# Designing a minibinder against an ABM domain-containing protein

Target, from Cyanophyceae: MILRILRAQIFHELRDEFEKGPAIMSVKLVLSQKGCVSCQVTKPLHKTSNTYAMISLWENKESLQAFAGEDFEKAAIPAGMNRYISSCSVEHYISTEPFRPKS

Starting binder: QEEEFTPEEREIIEMLKRIKRELIERGESQEEIQEVFLAHYRELQEKKGGSLRLISVVLFAFTLDLQ

The target site combines nonpolar residues (P22, M25, L29, V30, F67, M81) with polar ones (K28, S32, Q33). The binder meets it mainly through helices 2 and 3. Below, residues belong to the binder unless marked as the target's.

All structures and outcomes here come from computation, not measurement. Each variant is made from, and compared with, the baseline: the best design so far.

## Variant 1

Q: Is E31→K/F37→H predicted to bind tighter, looser or the same?

A: Looser. F37 rests against target M25, which the more polar histidine only grazes, plausibly weakening a nonpolar contact. K31 gives up glutamate's marginal contact with target K28.

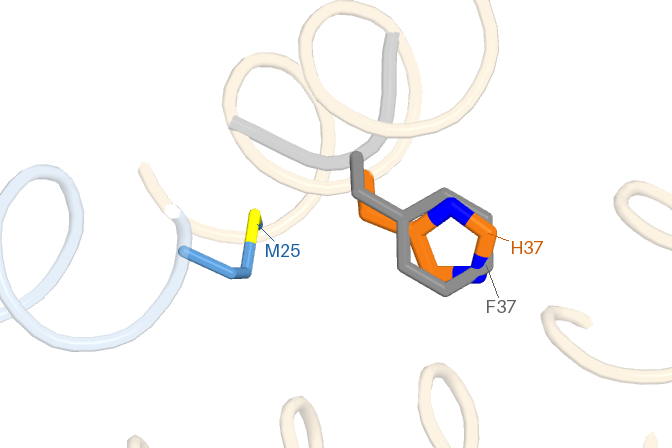
F37→H beside target M25, with the old side chain gray, the new one orange and the target blue. Throughout, dashed lines are the polar contacts of just the one model drawn; the text counts only contacts that most of the models share.

## Variant 2

Q: Can I order Q34→E/L52→E without expecting to lose binding?

A: Yes, predicted binding improves, and this becomes the baseline. E34 turns a hydrogen bond with target K28 into a salt bridge, while Q30 takes over bonding to the backbone of target K20. E52 keeps leucine's packing and backbone hydrogen bond with target F67. Either change could supply the gain.

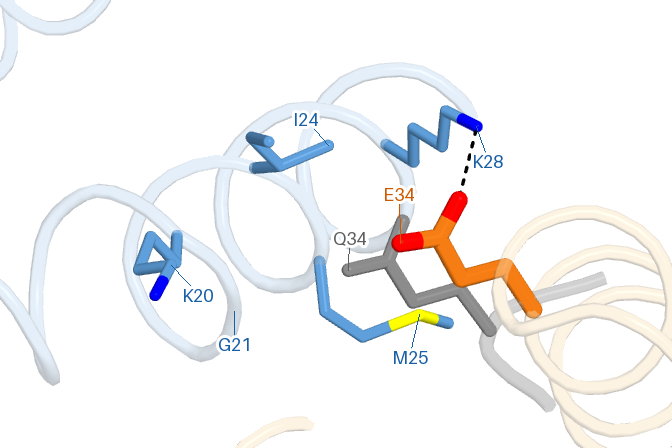
Q34→E among target K20, I24, M25 and K28.

## Variant 3

Q: Does G50→P/F62→Y bind less well than the baseline in the model?

A: Yes, far less well. Y62 keeps target M25 but leaves target G21, and Q45 loses its hydrogen bonds to the target backbone. Proline, like glycine, makes little contact, though its rigidity may distort the loop.

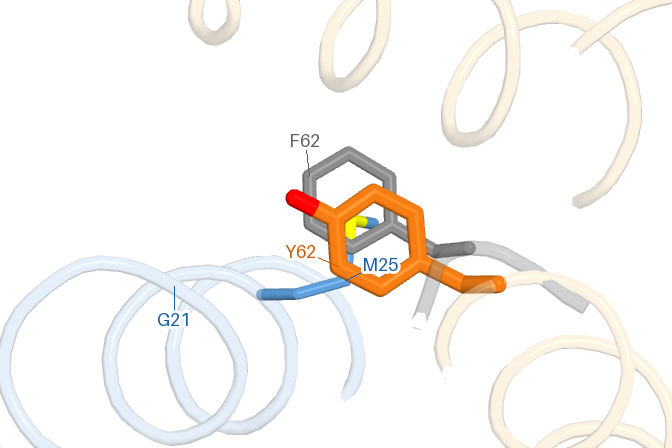
F62→Y near target G21 and M25.

## Variant 4

Q: Is it correct to expect Y41→I/E52→D to outperform the baseline?

A: No, predicted binding is far worse. Isoleucine cannot reproduce Y41's hydrogen bond to target Q33, and aspartate shortens the side chain beside target F67. The variant cannot be placed reliably on the target, so these explanations are tentative.

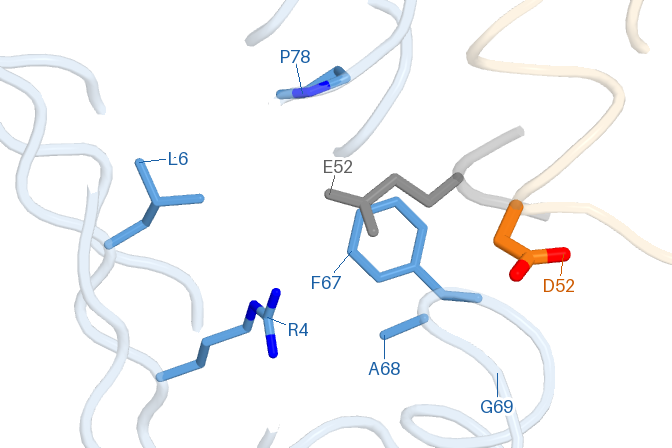
E52→D with target R4, L6, F67, A68 and P78.

## Variant 5

Q: What verdict would you give Q30→E/F37→L?

A: Unfavorable; predicted binding falls sharply. Glutamate lacks glutamine's hydrogen-bond donor, and the bond to the backbone of target K20 disappears, which may contribute. Position 37 only brushes target M25 with either side chain.

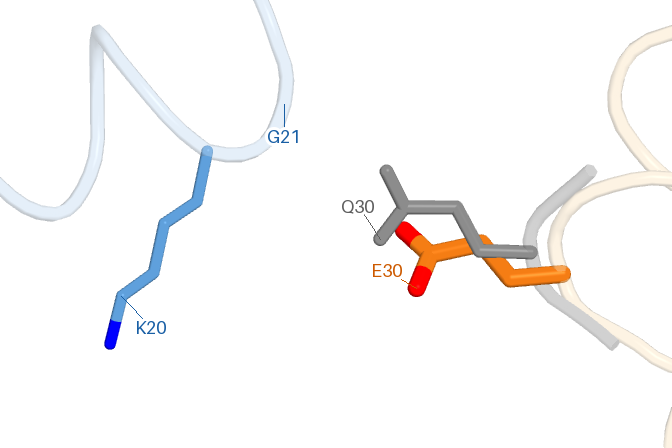
Q30→E near target K20 and G21.

## Variant 6

Q: Give a prediction for L38→Q/I55→N: tighter, looser or the same?

A: Much looser. Q38 loses leucine's packing against target M25 and L29. N55 gains a hydrogen bond to target Q33 but leaves target V30. Polar amides probably suit this greasy patch poorly.

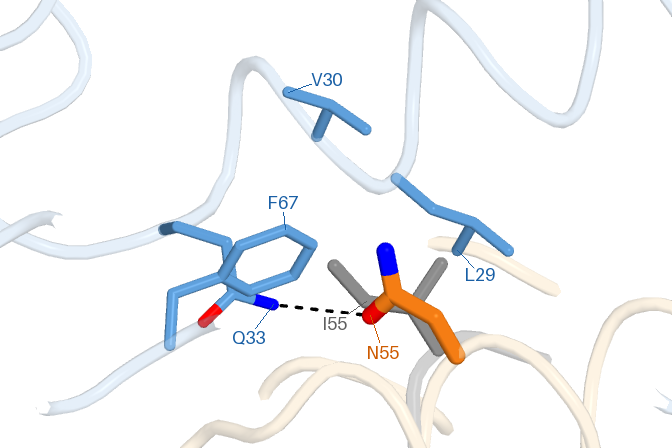
I55→N among target L29, V30, Q33 and F67.

## Variant 7

Q: Can I make F5→N/E34→K and expect binding to hold?

A: No, computed binding drops steeply. K34 bonds to the backbone of target K20 in place of Q30, but forfeits the salt bridge to target K28 and may repel that lysine. N5 loses only faint contacts with target A79 and G80.

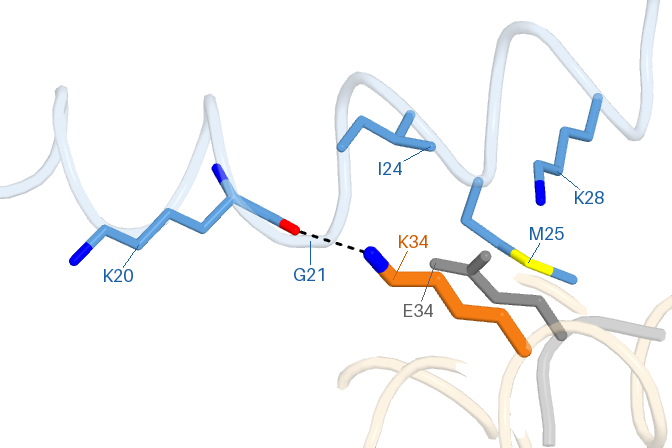
E34→K among target K20, M25 and K28.

## Variant 8

Q: Is S51→M/E52→T predicted to bind less well than the baseline?

A: Yes, by a wide margin. Neither new residue holds a lasting contact, so position 52's packing and backbone hydrogen bond with target F67 vanish. Threonine branches close to the backbone and may unsettle the start of helix 3, though methionine could also contribute.

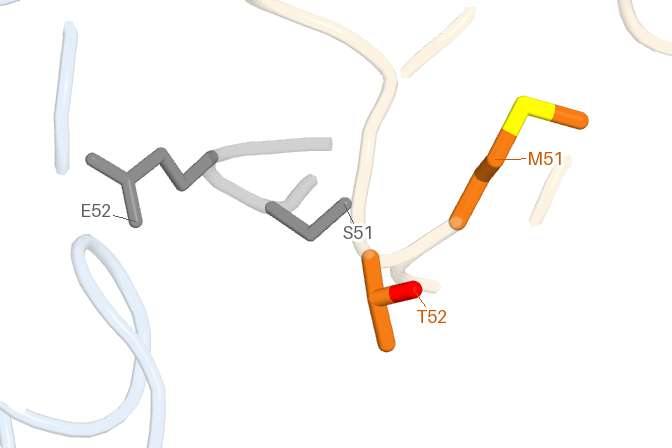
S51→M/E52→T, with the old binder laid onto the new pose and no target residue close enough to draw.

## Variant 9

Q: Is it fair to say Q30→F/E34→R outperforms the baseline?

A: No, it greatly underperforms in the prediction. F30 trades the hydrogen bond to target K20 for packing against target G21. R34 lies along target I24, M25 and K28, but brings a positive charge close to that lysine, probably offsetting the added packing.

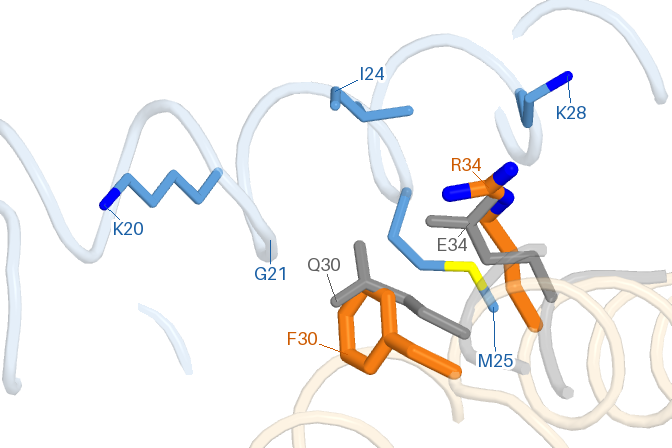
Q30→F/E34→R among target K20, G21, I24, M25 and K28.

## Variant 10

Q: How would you judge E34→I/Y41→H?

A: Unfavorably; modelled binding is far weaker. I34 touches target I24 and M25 but cannot pair with target K28. H41 retains target L29 but loses the hydrogen bond to target Q33. Nonpolar contact seems a poor substitute for these polar links.

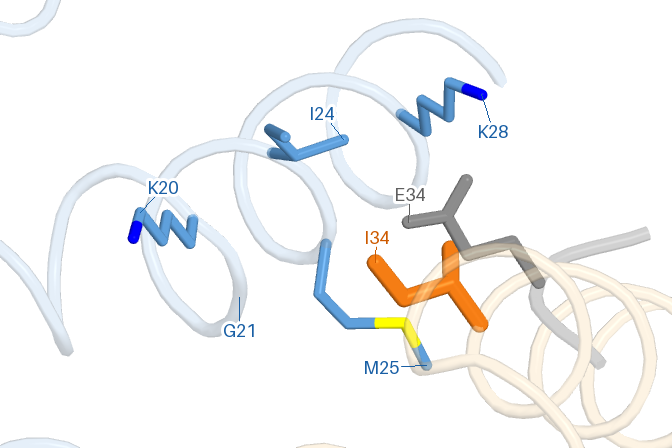
E34→I beside target I24, M25 and K28.

## Variant 11

Q: Tighter, looser or the same: what is predicted for S51→Y/R53→I?

A: Far looser. Y51 gains packing against target Q33 and K34, while I53 loses arginine's contact with target A79. Between them, E52 loses its backbone hydrogen bond to target F67, suggesting that this segment shifts.

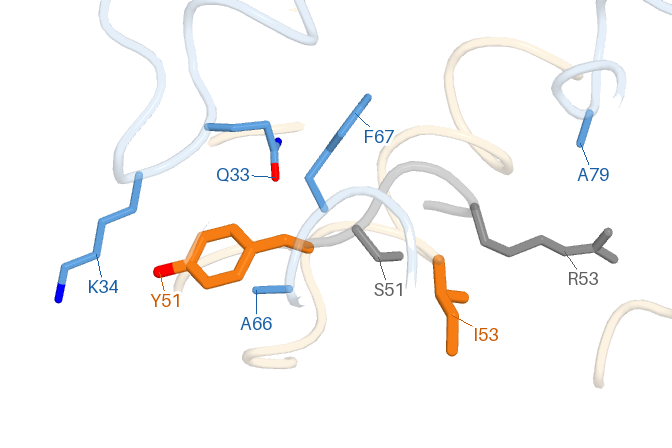
S51→Y/R53→I with target Q33, K34, F67 and A79.

## Variant 12

Q: Can I order L38→F/E52→D without worrying about binding?

A: No, a large loss is expected. F38 reaches target S32 but leaves target M25, and V58 loses target L29, so the ring may fit poorly. D52 keeps its contacts with target F67, but aspartate also appears in variant 4 and may share responsibility.

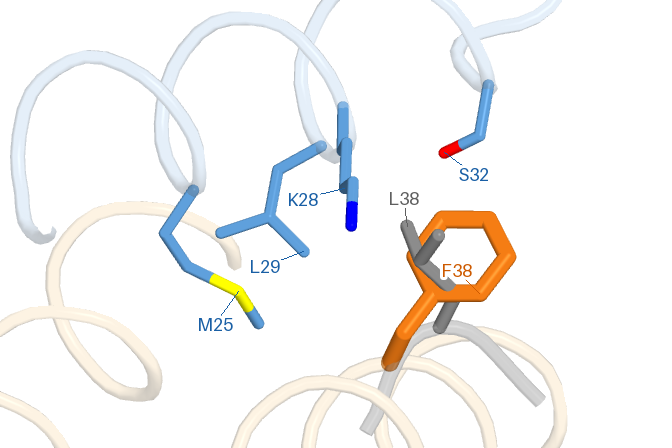
L38→F among target M25, K28, L29 and S32.

## Variant 13

Q: Does S51→N/S56→G bind less well than the baseline in the model?

A: No, it is predicted to bind better, and both changes join the baseline. N51 settles against target F67, which serine only skims. G56 gives up packing against target P78 and A79. The new contact or the extra room may help; neither is tested alone.

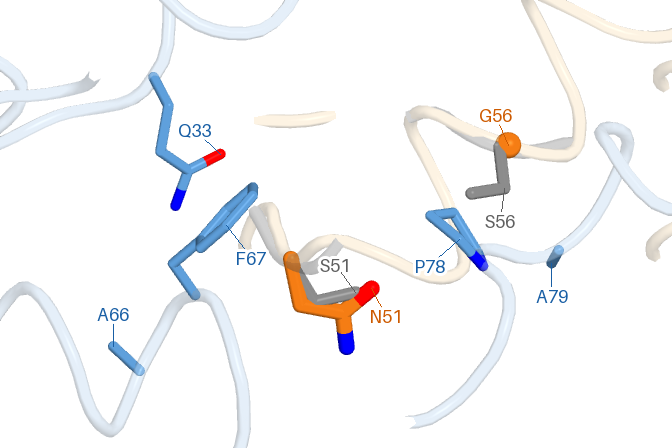
S51→N/S56→G with target Q33, F67, P78 and A79.

## Variant 14

Q: Is it correct to expect E4→R/L66→F to outperform the baseline?

A: No, predicted binding is on par, and the baseline stays. Position 4 has no stable target contact either way. Position 66 moves from target P22 to target E17, apparently an even exchange.

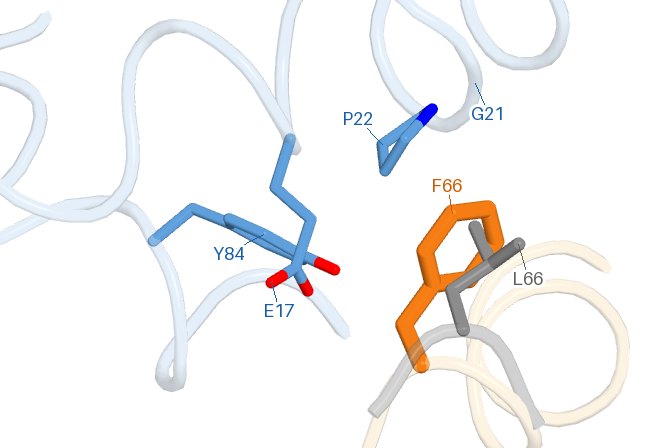
L66→F near target E17, G21, P22 and Y84.

## Variant 15

Q: What verdict would you give E34→Q/Q45→S?

A: Neutral; predicted binding is about level, and neither change is kept. Q34 replaces the salt bridge to target K28 with a hydrogen bond, while the shorter S45 loses target S32, Q33 and K34. The lost interactions appear dispensable here, hinting that L52→E matters in variant 2.

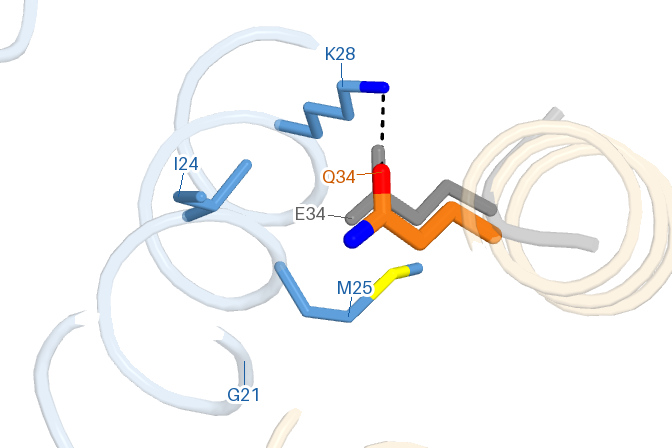
E34→Q beside target I24, M25 and K28.

## Variant 16

Q: Is F5→E/E35→D predicted to bind tighter, looser or the same?

A: Looser. D35 loses the salt bridge to target K28, plausibly because aspartate has the charge but not the reach. E5 sheds only a slight contact with target G80, though its share cannot be separated.

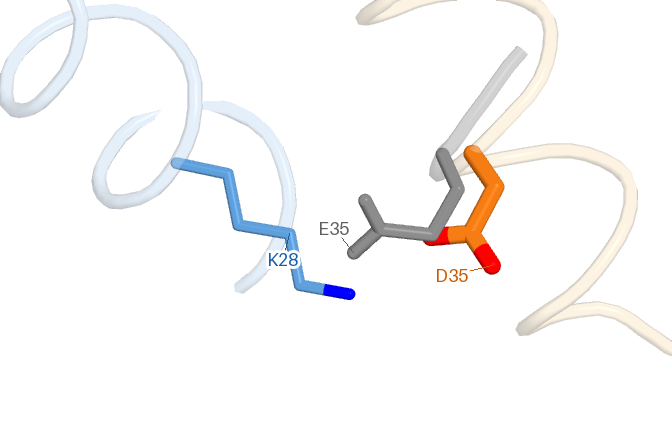
E35→D beside target K28.

## What the target wants

The best design carries Q34→E/S51→N/L52→E/S56→G and is predicted to bind better than the start.

Final binder: QEEEFTPEEREIIEMLKRIKRELIERGESQEEIEEVFLAHYRELQEKKGGNERLIGVVLFAFTLDLQ

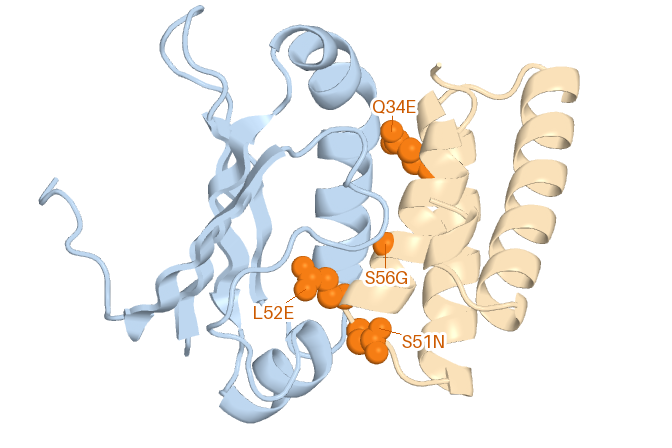
The final complex, with the target pale blue, the binder pale orange and side chains that differ from the start as orange spheres.

Because the changes come in pairs, preferences at single positions are inferences. The predictions favor a nonpolar core, with aliphatic L38 and I55 covering target M25, L29, V30 and F67. V58, L59 and F62 extend that surface.

Around it, they favor glutamate or glutamine at 34 and glutamate at 35 facing target K28, a donor such as Q30 for the backbone of target K20, and Y41 reaching target Q33. They also favor N51 and E52 against target F67, with the backbone hydrogen bond intact, alongside glycine at 56. Positions 4, 45 and 66 appear more tolerant.

The predictions argue against positive or purely nonpolar side chains at 34, polar replacements in the core, an aromatic ring at 38, shorter side chains at 35, 41 or 52, and proline at 50 or bulky residues at 51.